# A minibinder against thymidylate kinase

The target was thymidylate kinase from Lacticaseibacillus, the enzyme that phosphorylates dTMP to dTDP. The site in question was a stretch of β-strands with their neighboring helices and loops.

Target sequence: MKLVHIIGADGTGKSTICLELENVLHSSHAHDLYRSNPSLHDFIGIYQLPDNEVVAIISQGDLEQIIKKHIVELEKELNVLSLSFPDLDYLVLTSRSKGAGYCFVRNLCDTKIVGTKRLASVNYFPFRTNKLTLNNNTEMDQKNCLRSSYGKHLSSLDRV

The 92-residue starting minibinder: MSEEIEKVLRELARQNVKDYIEIDPDPEDGFEIIFDEEQSEEVRELLSKLFELVAKEYGDDKREEAQNFFVQLIFYFFFKSNSLRRRRRRRR

Backbone model:
């Protein structure tokens, strides 16, 4: 299973990215297996790609308690489909850039996602500033997520 | 999205870059793409080329285009990369 983790503060457009991703899945002939809140931008979706791969999107999940609640709901809806969490090929989640919710998503790879490794590297490429670099060794290399037990966000918590 | 950017994304997809990707869409300080491991020199060169092209095409005032770029990045890195292996051979 591959994990896409969309992070960011409050109204940075995380749910909008999830909605546009759903539109691209539909344009690529994905079928809806499940879609909560059919007309809302805060949703849980389960999709099957033309090659039978399964994608889940949870567009809503800024806080740990909210993220956990939506994971439980996703597992329930997978079970209705006679699927389980390991049957997902791709999972898209959202959280804040730090805090307990961020750490929960980082740790999810170790507890529920088989075959995922928790080695972290950072390639920071700012678009808005003249700080864009032409190499992968940027000022953000110091922000490398810690080894297995520590994510990038755990490092950030230590520096608050 | 330009044909040059799409070509680099397809080449990155061939490299089987990640099982985990973290995307920070905050355009004020730039976009962060975070991987769960150190990348090879070839992948890092492709990433540098990608962001050079993106910076040239989108500039500082392209928040909506930047969101579309992230959607295309997710699409090429994760969803299309697995399907594209069979299709690339067909295109020869």
């Amino acid at each position: 299973m591959k994990l896409v983790h969309i992070i960011g503060a409050d109204g940075t457009g995380k749910s909008t990215i999830c909605l546009e991703l759903e539109n691209v899945l539909h344009s690529s002939h994905a079928h809806d297996l499940y879609r909560s809140n059919p007309s809302l931008h805060d949703f849980i979706g389960i999709y099957q790609l033309p090659d039978n791969e399964v994608v889940a999107i949870i567009s809503q999940g800024d806080l740990e308690q909210i993220i956990k609640k939506h994971i439980v709901e996703l597992e329930k809806e997978l079970n209705v489909l006679s699927l389980s969490f390991p049957d997902l090929d791709y999972l898209v989640l959202t959280s804040r850039s730090k805090g307990a919710g961020y750490c929960f998503v980082r740790n999810l790879c170790d507890t529920k996602i088989v075959g995922t490794k928790r080695l972290a590297s950072v390639n920071y490429f700012p678009f808005r500033t003249n700080k864009l670099t032409l190499n992968n060794n940027t000022e953000m290399d110091q922000k490398n997520c810690l080894r297995s037990s520590y994510g990038k966000h755990l490092s950030s918590l230590d520096r608050v | 999205m330009s044909e040059e950017i799409e070509k680099v994304l397809r080449e990155l997809a061939r490299q089987n870059v990640k099982d985990y990707i973290e995307i920070d869409p905050d355009p004020e300080d730039g976009f962060e793409i975070i991987f769960d491991e150190e990348q090879s020199e070839e992948v890092r060169e492709l990433l540098s080329k990608l962001f050079e092209l993106v910076a040239k095409e989108y500039g500082d005032d392209k928040r909506e285009e930047a969101q579309n770029f992230f959607v295309q990045l997710i699409f090429y890195f994760f969803f299309k990369s697995n399907s594209l292996r069979r299709r690339r051979r067909r295109r020869r």

All structures and binding outcomes here came from computation, and none was measured. Each step edited the parent sequence, meaning the best design up to that point. The starting design could not be placed on the target with any confidence.

## Around the binder's helix 3 and strand 1

Step 1 made I74Q in helix 3, and the predicted verdict was destabilizing for binding. Neither version had a reliable pose, so contacts could not explain it. A polar amide in place of isoleucine may have cost some hydrophobic packing.

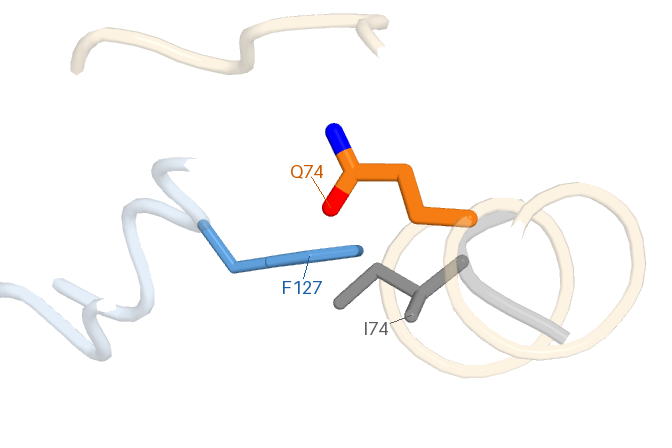
I74Q near target F127, with the old binder overlaid on the new pose, the old side chain gray, the new one orange and the target's residues blue. Throughout, dashed lines are the polar contacts of just the one model drawn; the text goes by what most predictions agree on, which may be fewer bonds.

In step 2, P27A in a loop, D36L in strand 2 and Q67R in helix 3 were together expected to weaken binding. They removed a backbone constraint and made the binder more positive, but with placement still uncertain, I could blame neither effect.

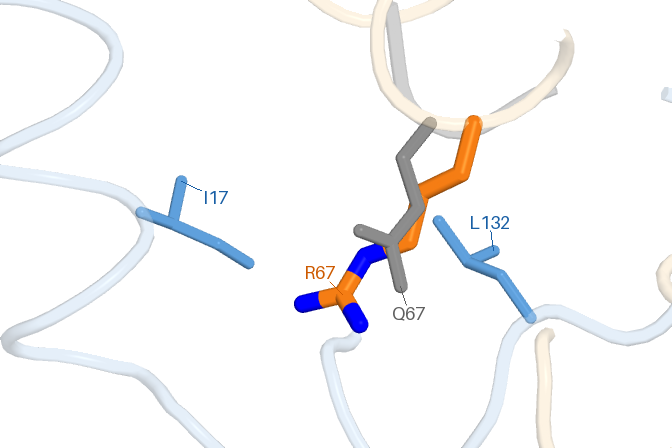
Q67R near target I17 and L132, with the old binder overlaid on the new pose.

Step 3 tested Y20V in strand 1, which was computed to be detrimental. Valine generally suits a strand but offers much less surface than tyrosine, and no hydroxyl. There were no dependable contacts to show whether that mattered.

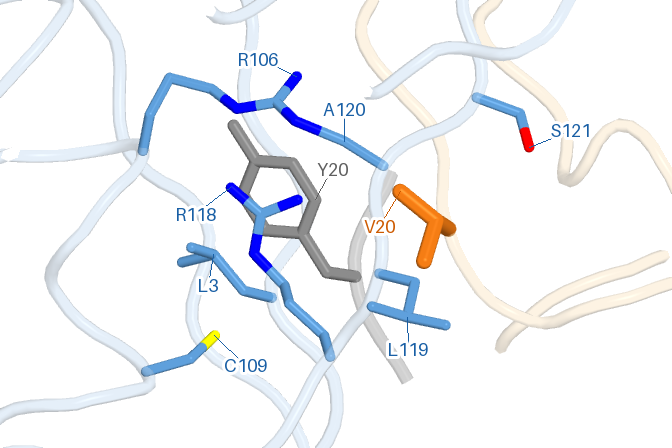
Y20V among target L3, R106, C109 and R118 to S121.

One would expect the step 4 variant, with E22D and I23L in strand 1 and P27I in the following loop, to bind more weakly than the parent sequence. A shorter acid, a rebranched hydrophobe and a lost proline still gave no interpretable interface, and the starting design stayed in place.

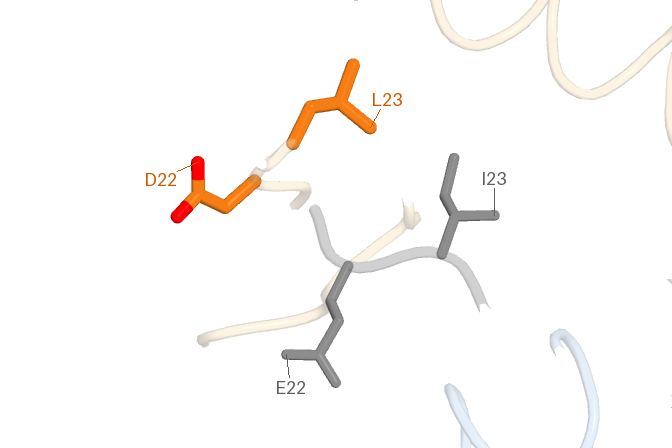
E22D and I23L, with the old binder overlaid on the new pose and no target residue close enough to draw.

## The binder's strand 2 and helix 2

Step 5 combined I33L in strand 2, E38D in the next loop and S48D in helix 2, and the modelled effect was stabilizing for binding. A credible pose appeared, in which binder L33 grazed target S121 and V122, while neither aspartate made a lasting contact. Leucine may have fitted better against that target strand, though it was never tested alone. All three edits entered the parent sequence.

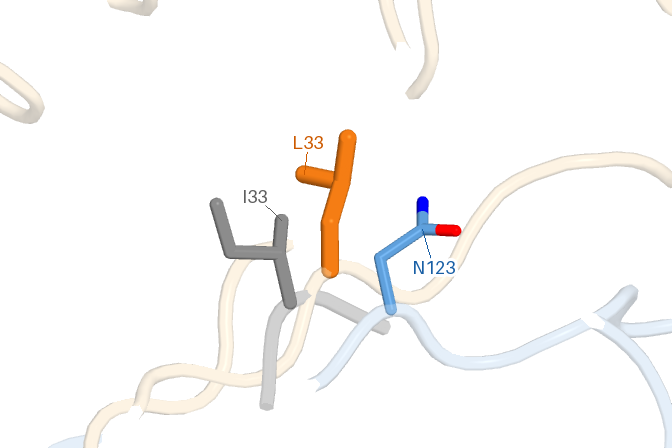
I33L beside target N123, with the old binder overlaid on the new pose.

## The target's N-terminal strand and F127 loop

In step 6, D19I, just before strand 1, and F78R, in helix 3, were expected to weaken binding greatly. Binder D19 had shared a backbone hydrogen bond with target L3, and binder F78 had rested against target K2. The variant lost its defined pose. Arginine beside that lysine could have been repulsive, although the loop edit may also have contributed.

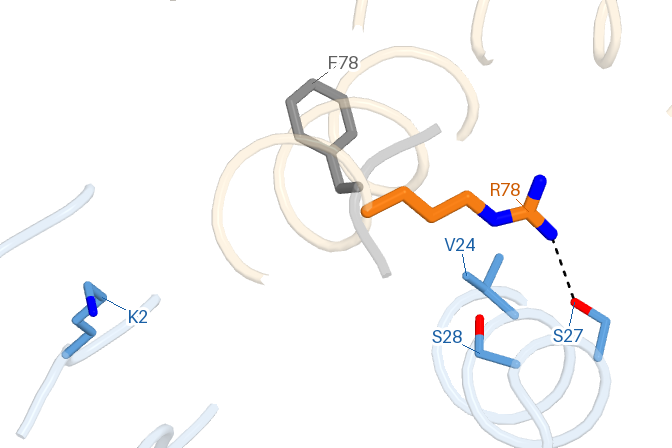
F78R with target K2, V24, S27 and S28.

Step 7 paired I21L in strand 1 with V54I in helix 2, and the prediction was strongly detrimental. Binder I21 had hydrogen-bonded through its backbone to target L3 and H5 while packing against V4, and binder V54 had met target F127. The variant could no longer be placed reliably. Both edits were conservative, which suggested that at least one position was sensitive to side-chain shape.

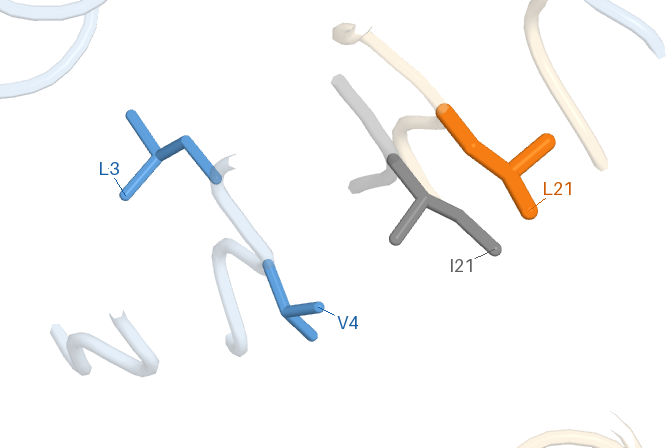
I21L beside target L3 and V4, with the variant overlaid on the earlier pose.

One would expect F78S, made alone in step 8, to bind far more weakly than the parent sequence. The binder's ring had lain against target K2, and with serine no convincing pose remained. Since serine brought no charge, I inferred that losing the large hydrophobic side chain was damaging in itself, which would fit F78R too.

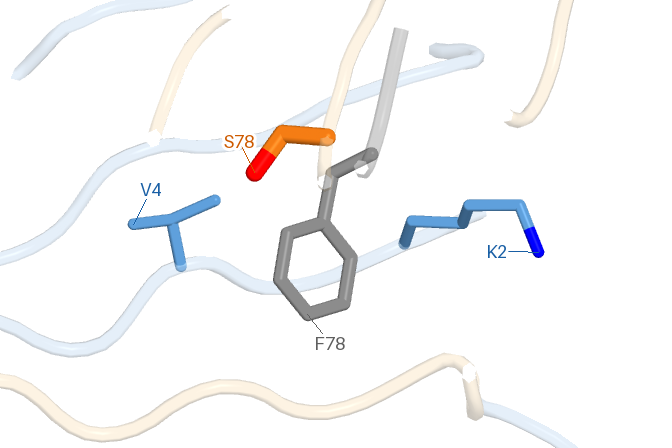
F78S with target K2 and V4.

Step 9 made V17L in the loop before strand 1, and the computed verdict was severely destabilizing for binding. Binder V17 had held no consistent contact with the target, yet leucine left the pose unresolved. The contacts did not explain this, though a disturbance of the binder's own packing was possible.

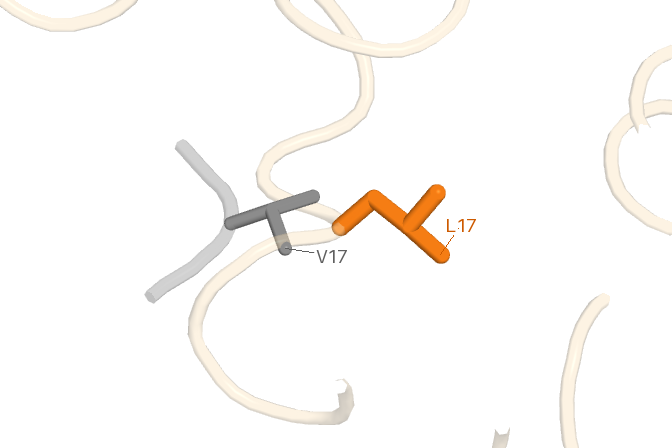
V17L, with no target residue close enough to draw.

## Around the loop between the binder's strands

In step 10, D24E in this loop, with A66V and F69W in helix 3, was expected to weaken binding sharply. Binder D24 had packed against target I7, while binder A66 sat against target F127 and binder F69 brushed the same ring. Every replacement was larger, so crowding could have caused the loss of a reliable pose, but I could not say where.

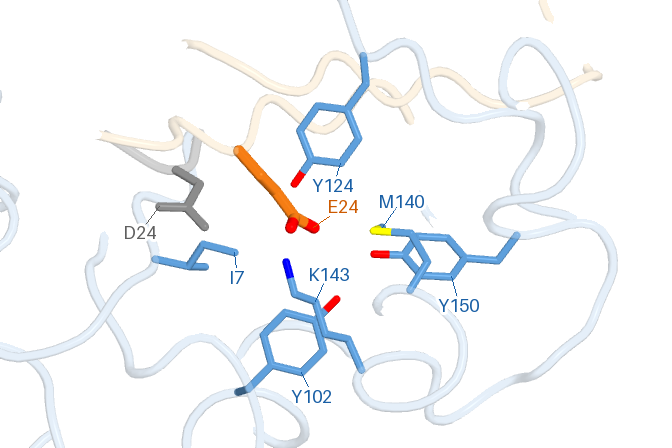
D24E near target I7, Y102, Y124 and K143, with the variant overlaid on the earlier pose.

Step 11 brought together I21L, D24N and the strand 2 edit F31L, and was modelled as highly detrimental. In the parent sequence, I21 and D24 had lain along the target's N-terminal strand, and binder F31 had lightly touched target N123 and Y124. No trustworthy pose survived. Both variants containing I21L had now fared badly, as had both that altered D24, but neither position had been edited alone.

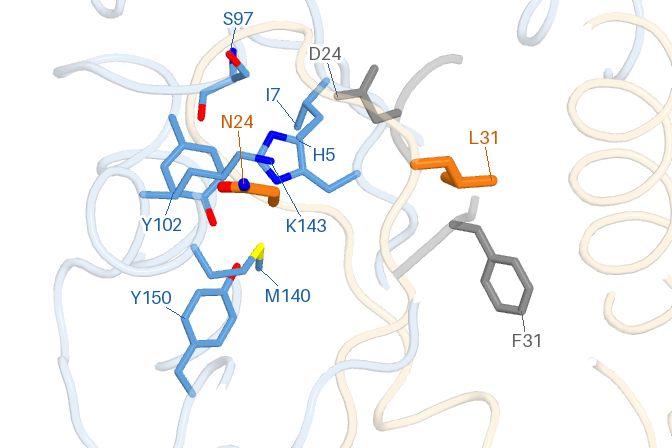
F31L and D24N near target H5, I7, Y102 and K143, with the variant overlaid on the earlier pose.

One would expect the P25R variant of step 12 to bind much more weakly than the parent sequence. Binder P25 had nestled against target I6, T12, G13 and I17, whereas the arginine variant found no clear placement. A compact ring that also stiffens the loop probably suited this largely nonpolar patch better than a long, charged chain.

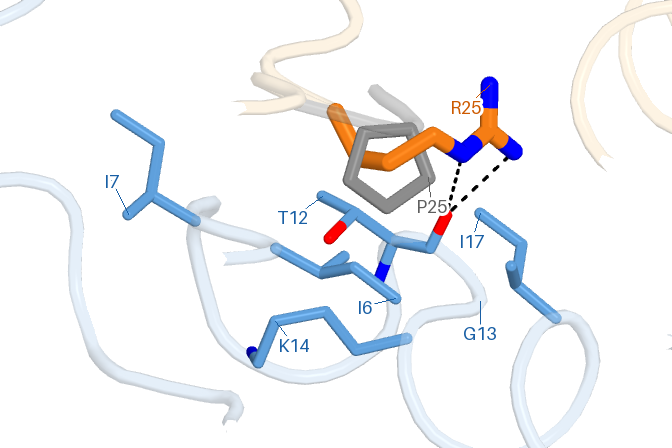
P25R among target I6, I7, T12, G13, K14 and I17.

Step 13 combined D29G in the loop with Q72K in helix 3, and the predicted verdict was strongly stabilizing for binding. Binder D29 had only grazed target F125, while glycine skimmed target Y124, F125 and P126. Binder Q72 had brushed target V24, and lysine kept no steady contact.

The pose also shifted. Binder E28 gained a backbone hydrogen bond to target R128 and binder L47 met target V122, while binder P25 lost target T12. Glycine's backbone freedom may have let the loop settle, although its effect could not be separated from that of Q72K. Both edits were carried forward.

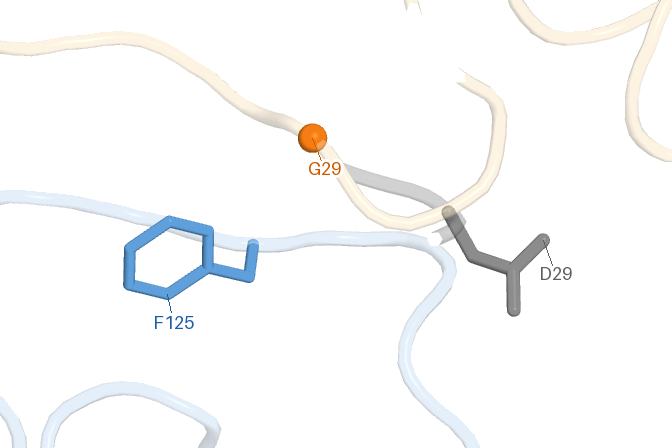
D29G beside target F125, with the old binder overlaid on the new pose.

## The binder's loop before strand 1

In step 14, K18S was expected to improve binding greatly, and it joined the parent sequence. The lysine had made only glancing contact with target L119, and serine touched target K2 just as lightly. The larger changes came elsewhere as the pose moved. Binder N16 gained a hydrogen bond to target K2, binder E28 a salt bridge with target R128, and binder F31 packing against target P126.

In exchange, the salt bridges from binder E22 and D36 to target R147 and K117, respectively, disappeared, as did the contact of binder L47 with target V122. My inference was that removing a long, positive side chain near target K2 and K117 allowed better seating overall.

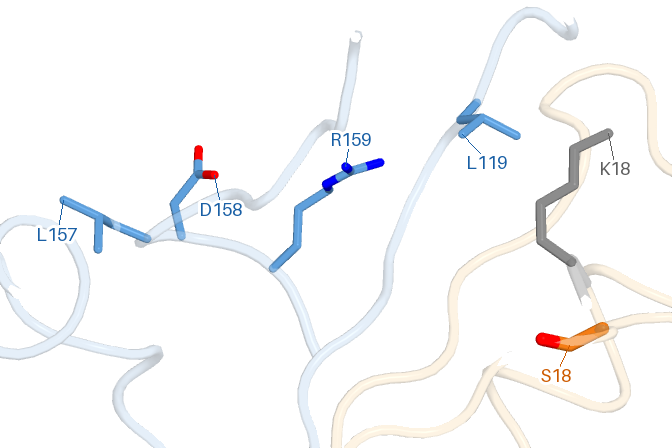
K18S with target L119, L157, D158 and R159.

## The surfaces around target Y124 and Y90

Step 15 tested L33Y in strand 2 with L84I and R90D in the binder's tail, and the computed result was heavily detrimental. Binder L33 had paired its backbone with target V122 and packed against target Y124. Binder L84 had rested on target S28, while binder R90 had no regular partner. The variant had no dependable pose. Tyrosine may have been too bulky beside the paired strands, but the tail edits could not be excluded.

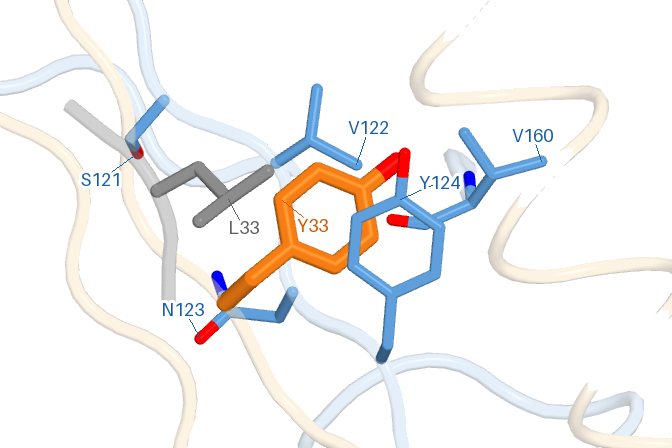
L33Y along target S121 to Y124, with the variant overlaid on the earlier pose.

Step 16 made F78S in the updated parent sequence, and one would expect this variant to bind far more weakly. Binder F78 had by then packed against target K2, V4 and Y90, with a backbone hydrogen bond to that tyrosine. Serine again left the placement uncertain. It could in principle have offered the same backbone bond, so the missing ring seemed the likelier cause.

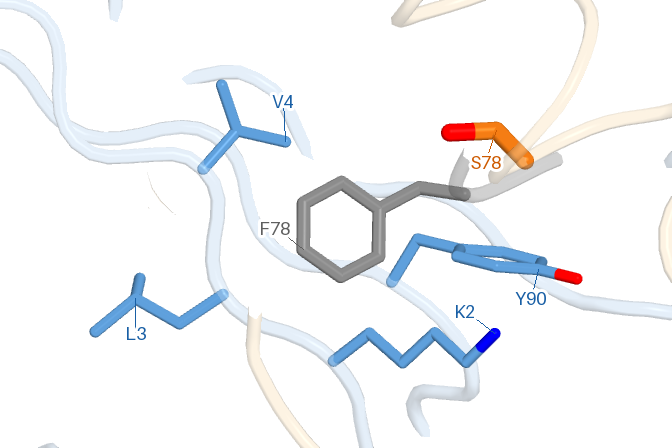
F78S with target K2, L3, V4 and Y90, with the variant overlaid on the earlier pose.

## The whole interface

The best design came from step 14. It carried K18S, D29G, I33L, E38D, S48D and Q72K, had a confidently modelled interface, and was predicted to bind far better than the start.

Final sequence: MSEEIEKVLRELARQNVSDYIEIDPDPEGGFELIFDEDQSEEVRELLDKLFELVAKEYGDDKREEAQNFFVKLIFYFFFKSNSLRRRRRRRR

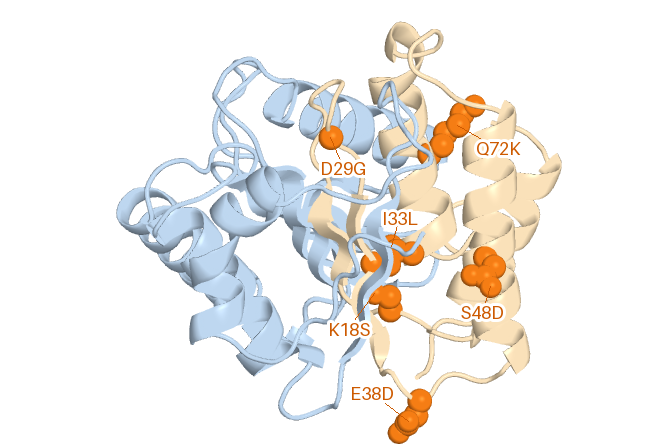
The final complex, with the target pale blue, the binder pale orange and the side chains that differ from the start as orange spheres.

The predictions favored a binder that paired its backbone with two target segments. Binder D19, I21 and I23 ran along target L3, H5 and I7, while binder F31, L33, F35 and E37 followed target Y124, V122, A120 and R118. Acidic side chains supported this arrangement, with binder E22 and E32 bridging to target R106 and K143, binder E28 to target R128, and binder E37 to target R118.

Hydrophobic side chains covered the neighboring surfaces. Binder V54, Y58, A66, F69 and F70 gathered around target P126 and F127, and binder V71, I74 and F75 lay against the target helix bearing I17, L21 and V24.

Single edits gave the firmest preferences on the binder: phenylalanine at 78, compact proline at 25, valine over leucine at 17, and small, neutral serine over lysine at 18. Glycine at 29 and leucine at 33 were favored only alongside other edits. The predictions argued against polar replacements for F78, a long charged side chain at 25 and, less certainly, reshaping I21 or D24 or adding bulk against target Y124 and F127.